Interviewer: The target is a PTS EIIA type-4 domain-containing protein from Bacillota.

Target sequence: MVGILVTTHGMMAAGVIDSGAMIVGKQIHVEHISLTDTGIENYIQRLTKLLHNMRTDYKELLILCDLKSGTPYNECFRYILQHGCDNEIKLIAGLNLPMYLETVLASRDMSLEDLSLVAEKSGKLNIELLVL

Starting minibinder: STQREKLARGQELVGKVEATGDPHERDDQAFKTHGVVGQSLKEVQADAEPDEEVMAEMRALMERLKPIIAEDPQ

Predicted complex (target, then binder):
């Protein structure tokens, strides 16, 4: 089972998980952490501890971030490089509800490599202007 | 723009990152430049006639950025 971390600026992470729970129920393998007004150093310390703890419970992790090159994205990317764990941890930016739902539903039965591809695909495919 | 033009831009951006003296500025620019080069690589991979040498050189640029990204700027 792939462990899931949702990390964003502000309350977006908690909001996506709450919305997801309305649709597919609460997920025990999902954690979240937010960058808040307590600052970047506080975030990095909490992120590092959470990732270390999750890695004791899950061989593989998929991280879902809000913004490419934003602080949550950059610090997760730095963590992966610092710990040489790019085979065990994947990172996706551009989180939306379809991406989250696909990730949590497929994470039980997919490899990290396959899960990351379908999660990215689902996120992109569900952004669509209505054609009348 | 051609695939070689995207590579030349990536080479210029990476060189500017490596020449940046301020640790926090260099760190910020390293993340952004990795993103730009990575996007260019995806665009080349999706081209009708992907140039293998260009793709290899773009991957090498991204590898040059990794030590800078992994370094704690304080």
């Amino acid at each position: 089972m792939v462990g899931i971390l949702v990390t964003t600026h502000g309350m977006m992470a908690a909001g996506v998980i709450d919305s997801g729970a309305m649709i597919v129920g609460k997920q025990i393998h999902v954690e979240h952490i937010s960058l808040t007004d307590t600052g970047i150093e506080n975030y990095i310390q909490r992120l590092t501890k959470l990732l270390h703890n999750m890695r004791t419970d899950y061989k593989e992790l998929l991280i879902l971030c809000d913004l490419k090159s934003g602080t949550p994205y950059n610090e997760c990317f730095r963590y992966i490089l610092q710990h040489g764990c790019d085979n065990e941890i994947k990172l996706i930016a551009g989180l939306n509800l379809p991406m989250y739902l696909e990730t949590v539903l497929a994470s039980r039965d997919m490899s990290l490599e396959d899960l990351s591809l379908v999660a990215e695909k689902s996120g992109k495919l569900n952004i669509e202007l209505l054609v009348l | 723009s051609t695939q070689r033009e995207k590579l030349a831009r990536g080479q210029e951006l990476v060189g500017k990152v490596e020449a940046t003296g301020d640790p926090h500025e260099r760190d910020d620019q390293a993340f952004k430049t990795h993103g730009v080069v990575g996007q260019s690589l995806k665009e080349v991979q999706a081209d009708a006639e992907p140039d293998e040498e260009v793709m290899a050189e773009m991957r090498a640029l991204m590898e040059r950025l990794k030590p800078i990204i992994a370094e704690d700027p304080q």

Designer: All structures and binding effects here are predicted, and none is measured.

Interviewer: What do the binder replacements Q39W and I69M do?

Designer: They are expected to hurt. In helix 2, Gln39 grazes the target's Lys68, while tryptophan finds no lasting partner. In helix 3, Met69 keeps isoleucine's contacts with the target's Phe77, Leu81 and Arg78. These small changes don't explain the loss, and the start remains the working design.

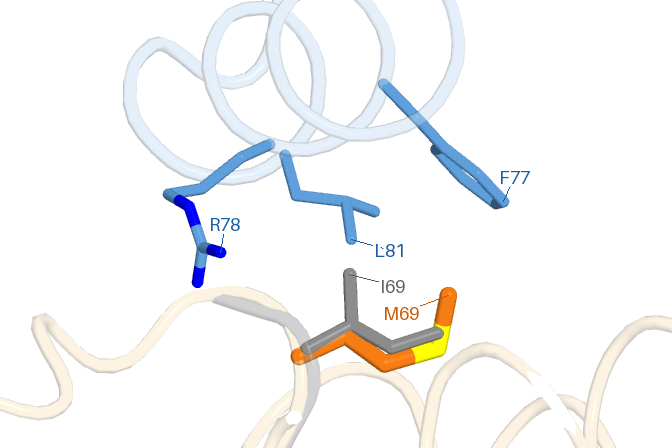
I69M beside the target's Phe77, Arg78 and Leu81, with the old side chain gray, the new one orange and target residues blue. In every panel, a dashed line is a polar contact in that particular model; the description keeps to bonds found in a majority of the models.

Interviewer: What about K42R with A70K?

Designer: This mutant is predicted to bind better and becomes the working design. In helix 2, Lys42 only brushes the target's Glu120, but arginine forms a salt bridge with it, despite the target's positive Lys124 nearby. In helix 3, Lys70 keeps alanine's contact with the target's Leu81 and backbone hydrogen bond to Gln82, and now also rests against Gln82. Either longer side chain could account for the gain.

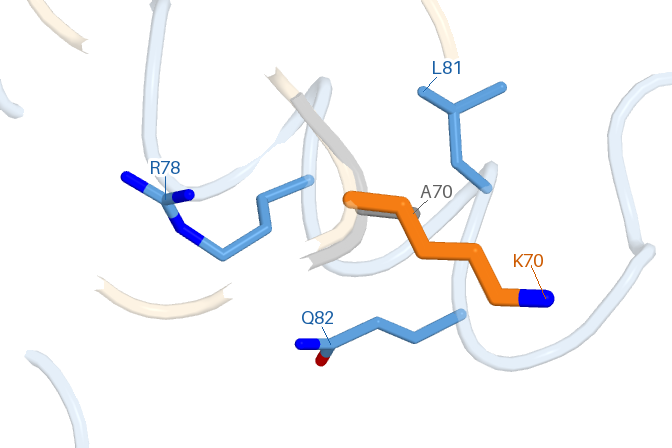
A70K with the target's Arg78, Leu81 and Gln82.

Interviewer: And F31L with I69W?

Designer: They are predicted to be very harmful. Phe31, in helix 2, lies against the target's Asn74, Phe77 and Arg78, and Ile69 also meets Phe77. The mutant cannot be placed reliably. Shrinking one side chain and enlarging the other may spoil their shared fit.

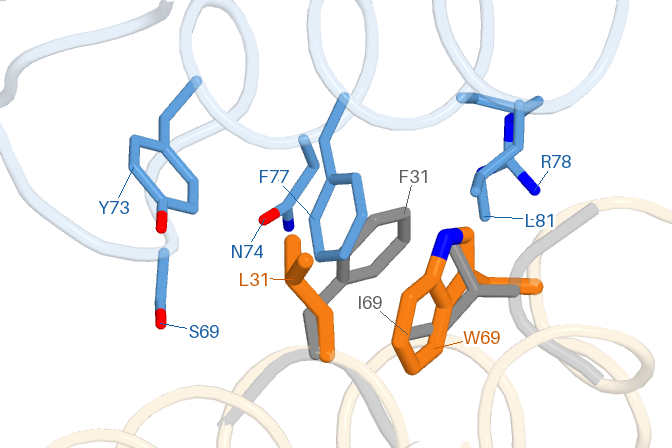
F31L and I69W laid onto the earlier design's pose, near the target's Phe77, Arg78 and Leu81.

Interviewer: How do F31I and H34Y fare?

Designer: The pair is expected to help, and both join the working design. Ile31 keeps the target's Asn74 and Phe77 and trades Arg78 for Tyr73. Tyr34, also in helix 2, meets Phe77 as histidine did. The binder's Lys32 gains the target's Ser69, and its Arg42 is no longer close to Lys124, though its Gly35 and Glu71 lose backbone hydrogen bonds. A branched side chain beside a larger ring may suit this aromatic patch.

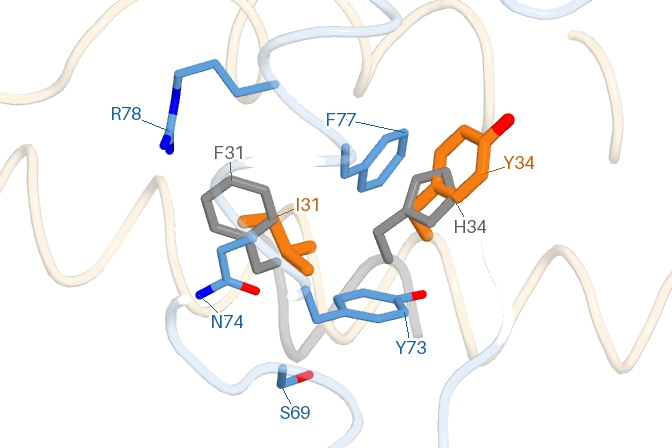
F31I and H34Y with the target's Tyr73, Asn74 and Phe77.

Interviewer: What happens with I31F and K66R?

Designer: Predicted binding is much worse. Ile31's contacts are at stake, as is that of Lys66, in helix 3, with the target's Leu81. The mutant's placement is too uncertain to show what replaces them, so neither replacement can be singled out.

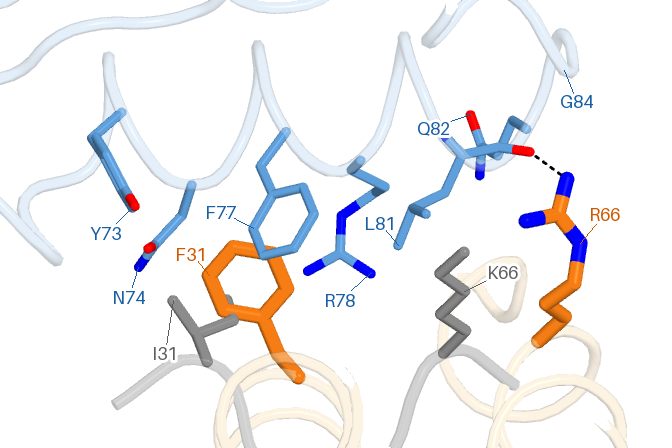
I31F and K66R near the target's Tyr73, Phe77 and Leu81.

Interviewer: And I31L with K32H?

Designer: These are expected to hurt badly. Leu31 retains the target's Asn74 and Phe77 but misses Tyr73, and His32 gives up lysine's contact with the target's Ser69. Leucine is as hydrophobic as isoleucine but branches farther from the backbone, so shape may matter, as may lysine's reach.

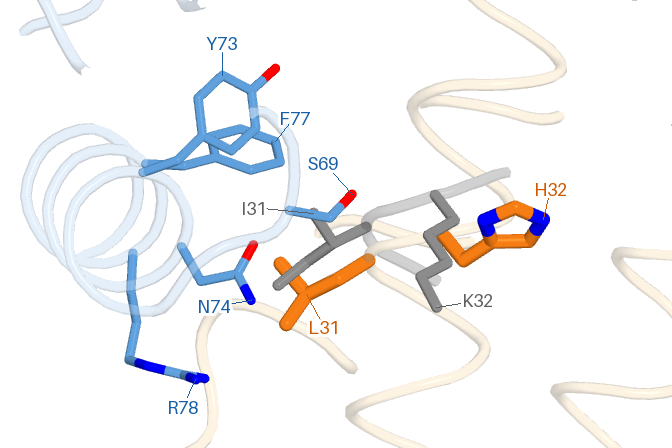
I31L and K32H with the target's Ser69, Tyr73 and Phe77.

Interviewer: What does I31F do alongside I69P?

Designer: The mutant is predicted to bind far worse. Both isoleucines normally touch the target's Phe77, and without them no dependable binding arrangement emerges. Proline lacks a backbone hydrogen-bond donor and may distort helix 3, though Phe31 could also contribute.

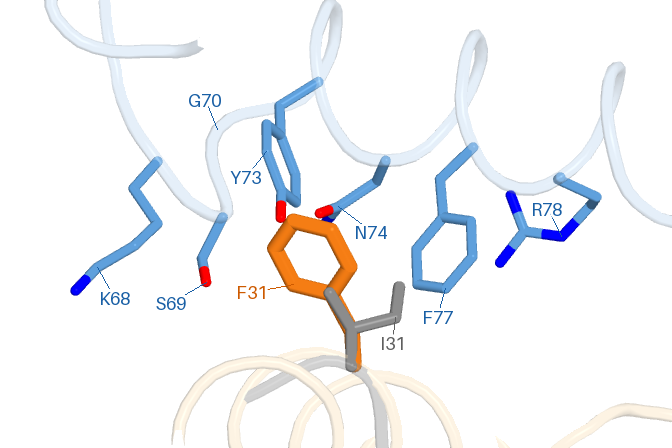
I31F laid onto the earlier design's pose, near the target's Tyr73, Asn74 and Phe77.

Interviewer: How about I69L and K70E?

Designer: They are predicted to be very harmful. The original residues cover the target's Phe77, Leu81 and Gln82, while the mutant's position is unresolved. Leucine changes the shape, and glutamate brings negative charge near the binder's Glu71 and Asp72. Either might unsettle this end of helix 3.

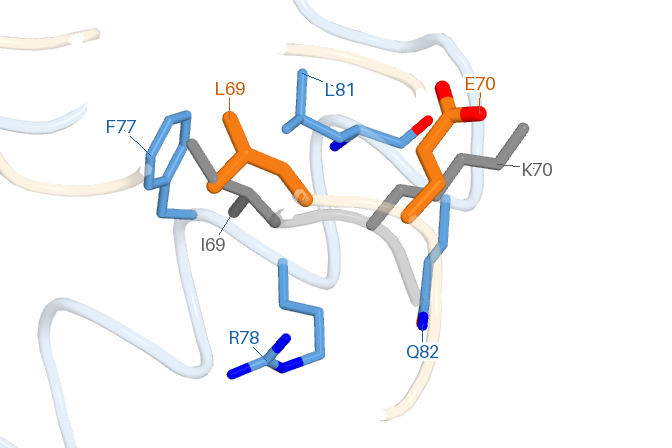
I69L and K70E near the target's Phe77, Leu81 and Gln82.

Interviewer: And I31F combined with I69L?

Designer: That is expected to hurt greatly. Leu69 preserves isoleucine's contacts, while Phe31 swaps the target's Tyr73 for Arg78. The binder's Glu71 regains its backbone hydrogen bond to Arg78, but its Lys32 leaves Ser69 and its Lys70 no longer rests against Gln82. This suggests a less favorable seating on the target.

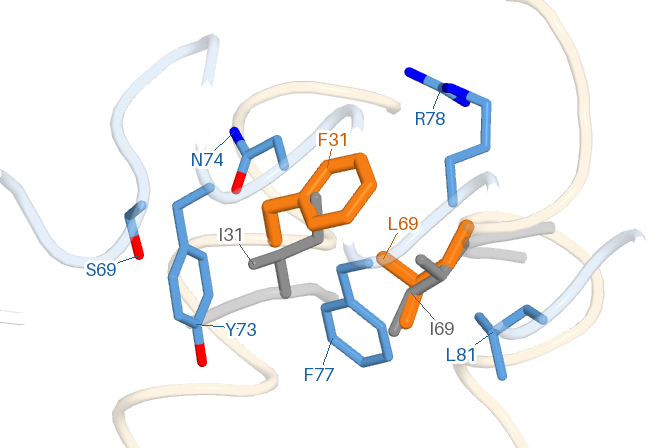
I31F and I69L with the target's Tyr73, Phe77, Arg78 and Leu81.

Interviewer: What comes of D27W and I31N?

Designer: Much worse binding is predicted, with no trustworthy placement. Asp27, in helix 2, forms a salt bridge with the target's Arg78, which tryptophan cannot do. Asparagine is polar where Ile31 offers a hydrophobic surface to the target's rings. Both are plausible costs.

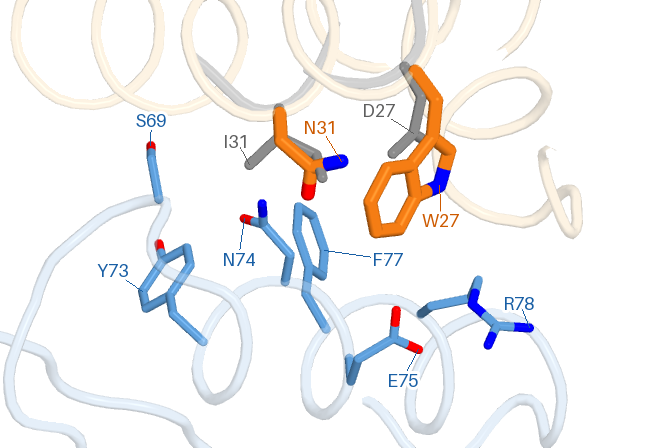
I31N and D27W near the target's Tyr73, Phe77 and Arg78.

Interviewer: What about D72Y and Q74K, in the loop after helix 3?

Designer: They are predicted to be helpful and enter the working design. Asp72 hardly reaches the target's Arg78, whereas tyrosine lies against it, a pairing that suits an aromatic ring and arginine's flat, charged end. Neither glutamine nor lysine at binder position 74 holds a contact. Tyr72 is thus the likelier contributor, though it isn't tested alone.

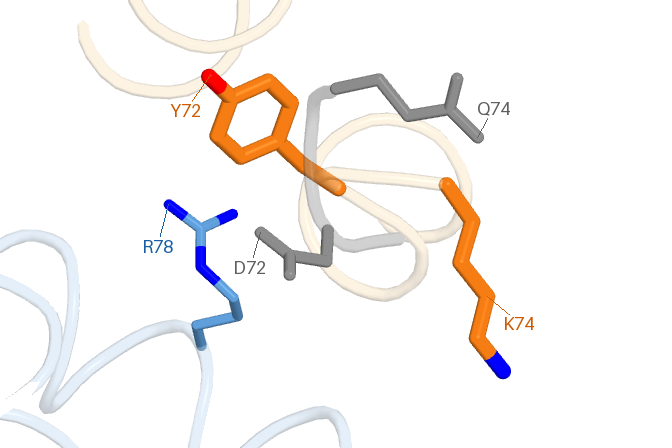
D72Y and Q74K with the target's Arg78.

Interviewer: And I31F with Y34H?

Designer: This mutant is predicted to bind far worse. It restores the starting residues in place of the pair touching the target's Phe77, and its placement becomes unreliable. That supports Ile31 and Tyr34 together, without dividing the credit.

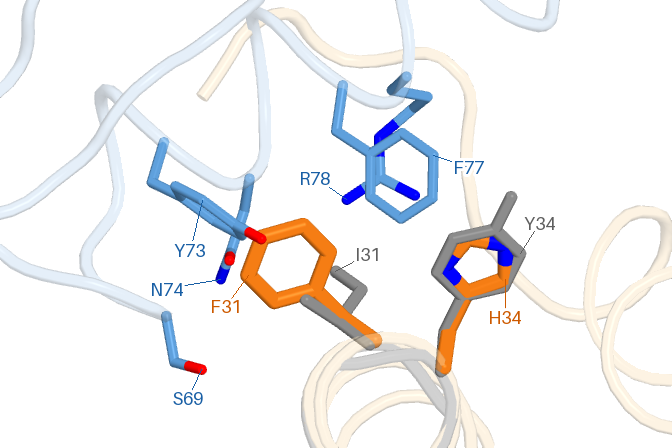
I31F and Y34H laid onto the earlier design's pose, near the target's Tyr73 and Phe77.

Interviewer: How do K70Y and Y72K turn out?

Designer: They are expected to hurt severely. Tyr70 keeps lysine's contacts with the target's Leu81 and Gln82. Lys72 still touches the target's Arg78, reaches Ile44 and forms a salt bridge with Glu75. However, it replaces a ring with a positive charge beside Arg78, and that repulsion may outweigh the additions.

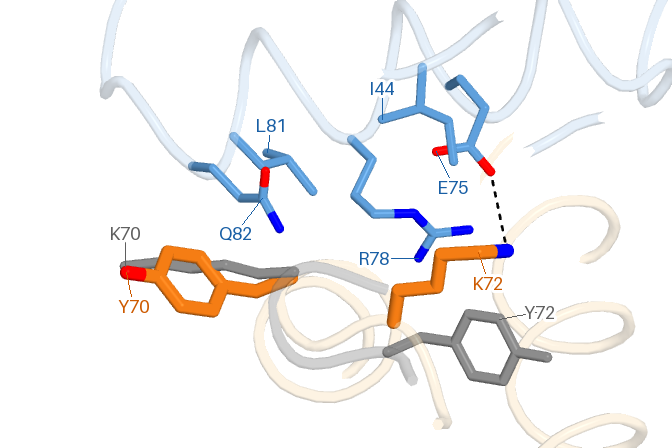
K70Y and Y72K with the target's Glu75, Arg78, Leu81 and Gln82.

Interviewer: What do R42S and K66I do?

Designer: Their predicted effect is very harmful, and the binding arrangement is uncertain. Serine is too short and uncharged to replace Arg42's salt bridge with the target's Glu120. Isoleucine might also meet the target's Leu81 less well than the flexible Lys66 does.

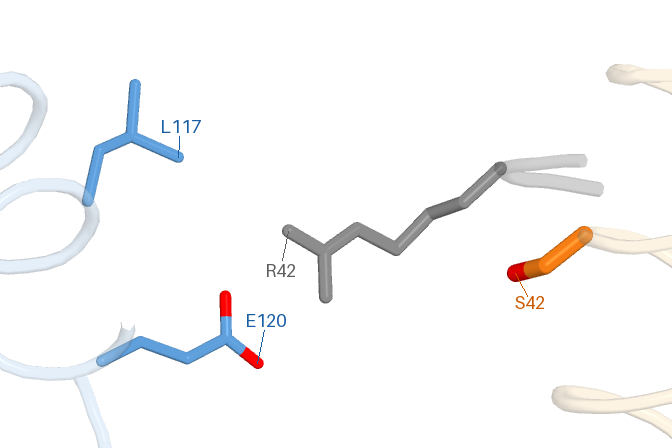
R42S near the target's Leu117 and Glu120.

Interviewer: And R42K with K70T?

Designer: The mutant is predicted to bind much worse. Lys42 keeps the charge but loses the target's Glu120, suggesting that arginine's reach matters. Thr70 retains lysine's contacts. Elsewhere, the binder's Tyr34 gains Leu81, but its Ile31 loses Tyr73, Lys32 loses Ser69 and Ile69 loses Phe77, so the disturbance spreads across the interface.

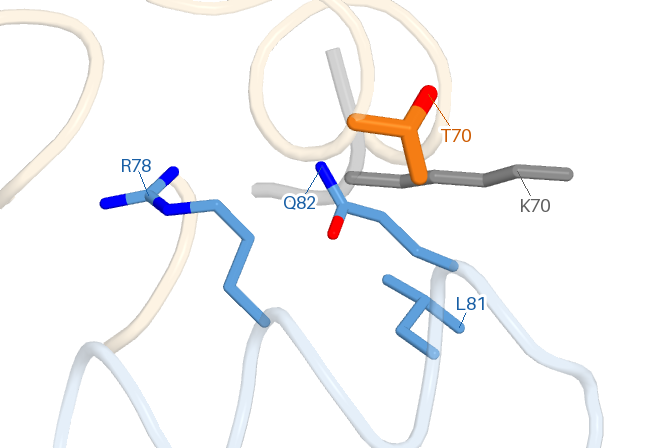
K70T with the target's Arg78, Leu81 and Gln82.

Interviewer: What about I31F and Y72R?

Designer: They are expected to hurt. Phe31 again exchanges the target's Tyr73 for Arg78, and the binder's Lys32 loses Ser69. Arg72 adds the target's Ile44 and a salt bridge with Glu75, but sets its charge beside Arg78, where tyrosine is neutral. Either replacement could be responsible.

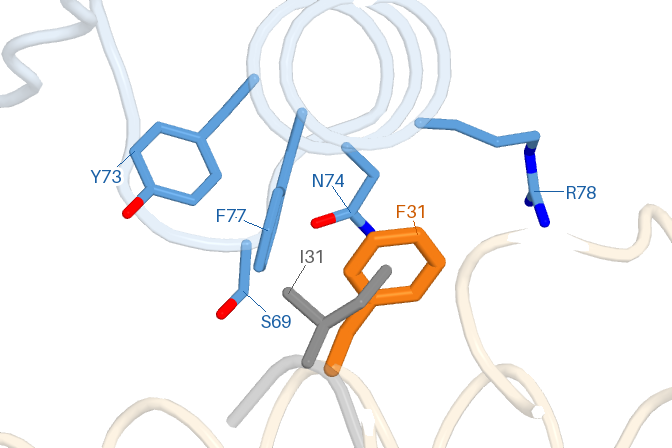
I31F with the target's Ser69, Tyr73, Phe77 and Arg78.

Interviewer: And I31Y with K32I?

Designer: Far worse binding is predicted, and the mutant has no convincing placement. Tyrosine may fit poorly where Ile31 meets the target's Tyr73 and Phe77, and the shorter, nonpolar isoleucine may not replace Lys32 at the target's Ser69.

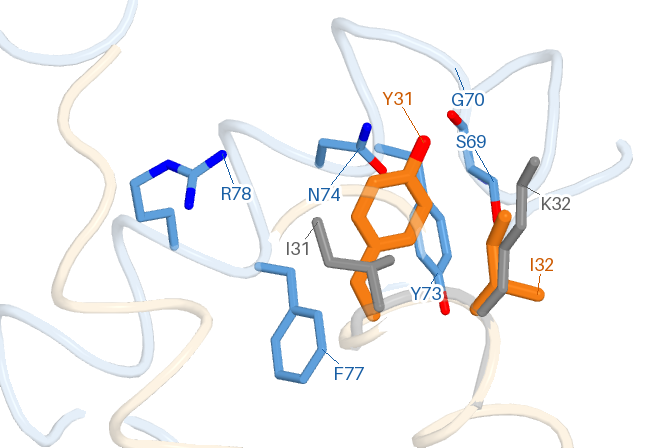
I31Y and K32I laid onto the earlier design's pose, near the target's Ser69, Tyr73 and Phe77.

Interviewer: Which design is best overall?

Designer: The working design carrying K42R, A70K, F31I, H34Y, D72Y and Q74K. It is predicted to bind far better than the start, with a confidently modelled interface.

Final sequence: STQREKLARGQELVGKVEATGDPHERDDQAIKTYGVVGQSLREVQADAEPDEEVMAEMRALMERLKPIIKEYPK

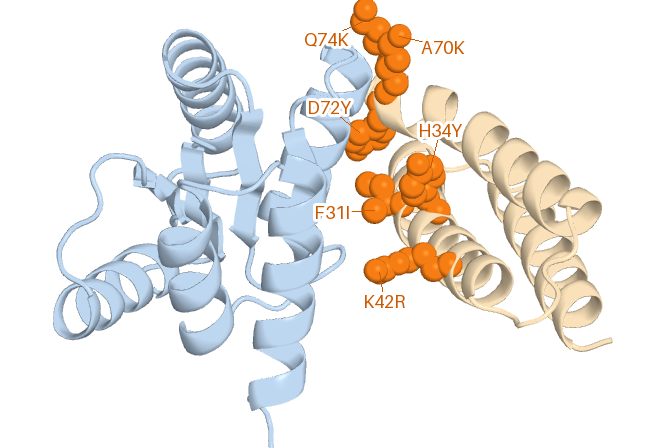
The final complex, with the target pale blue, the binder pale orange and side chains that differ from the start as orange spheres.

Interviewer: What does this target want from a binder?

Designer: The predictions favor hydrophobic side chains around the target's Tyr73, Phe77 and Leu81: branched isoleucines at binder positions 31 and 69, and an aromatic tyrosine at 34. Around that core, they favor an acid at 27 and a neutral ring at 72 for the target's Arg78, and arginine at 42 for its Glu120. Long lysines at 32, 66 and 70 reach the target's Ser69, Leu81 and Gln82.

They disfavor reshaping either isoleucine, shortening Arg42 or putting positive charge at 72, even when it brings a new salt bridge. Because the replacements come in pairs, these preferences are firmer for combinations than for any single residue.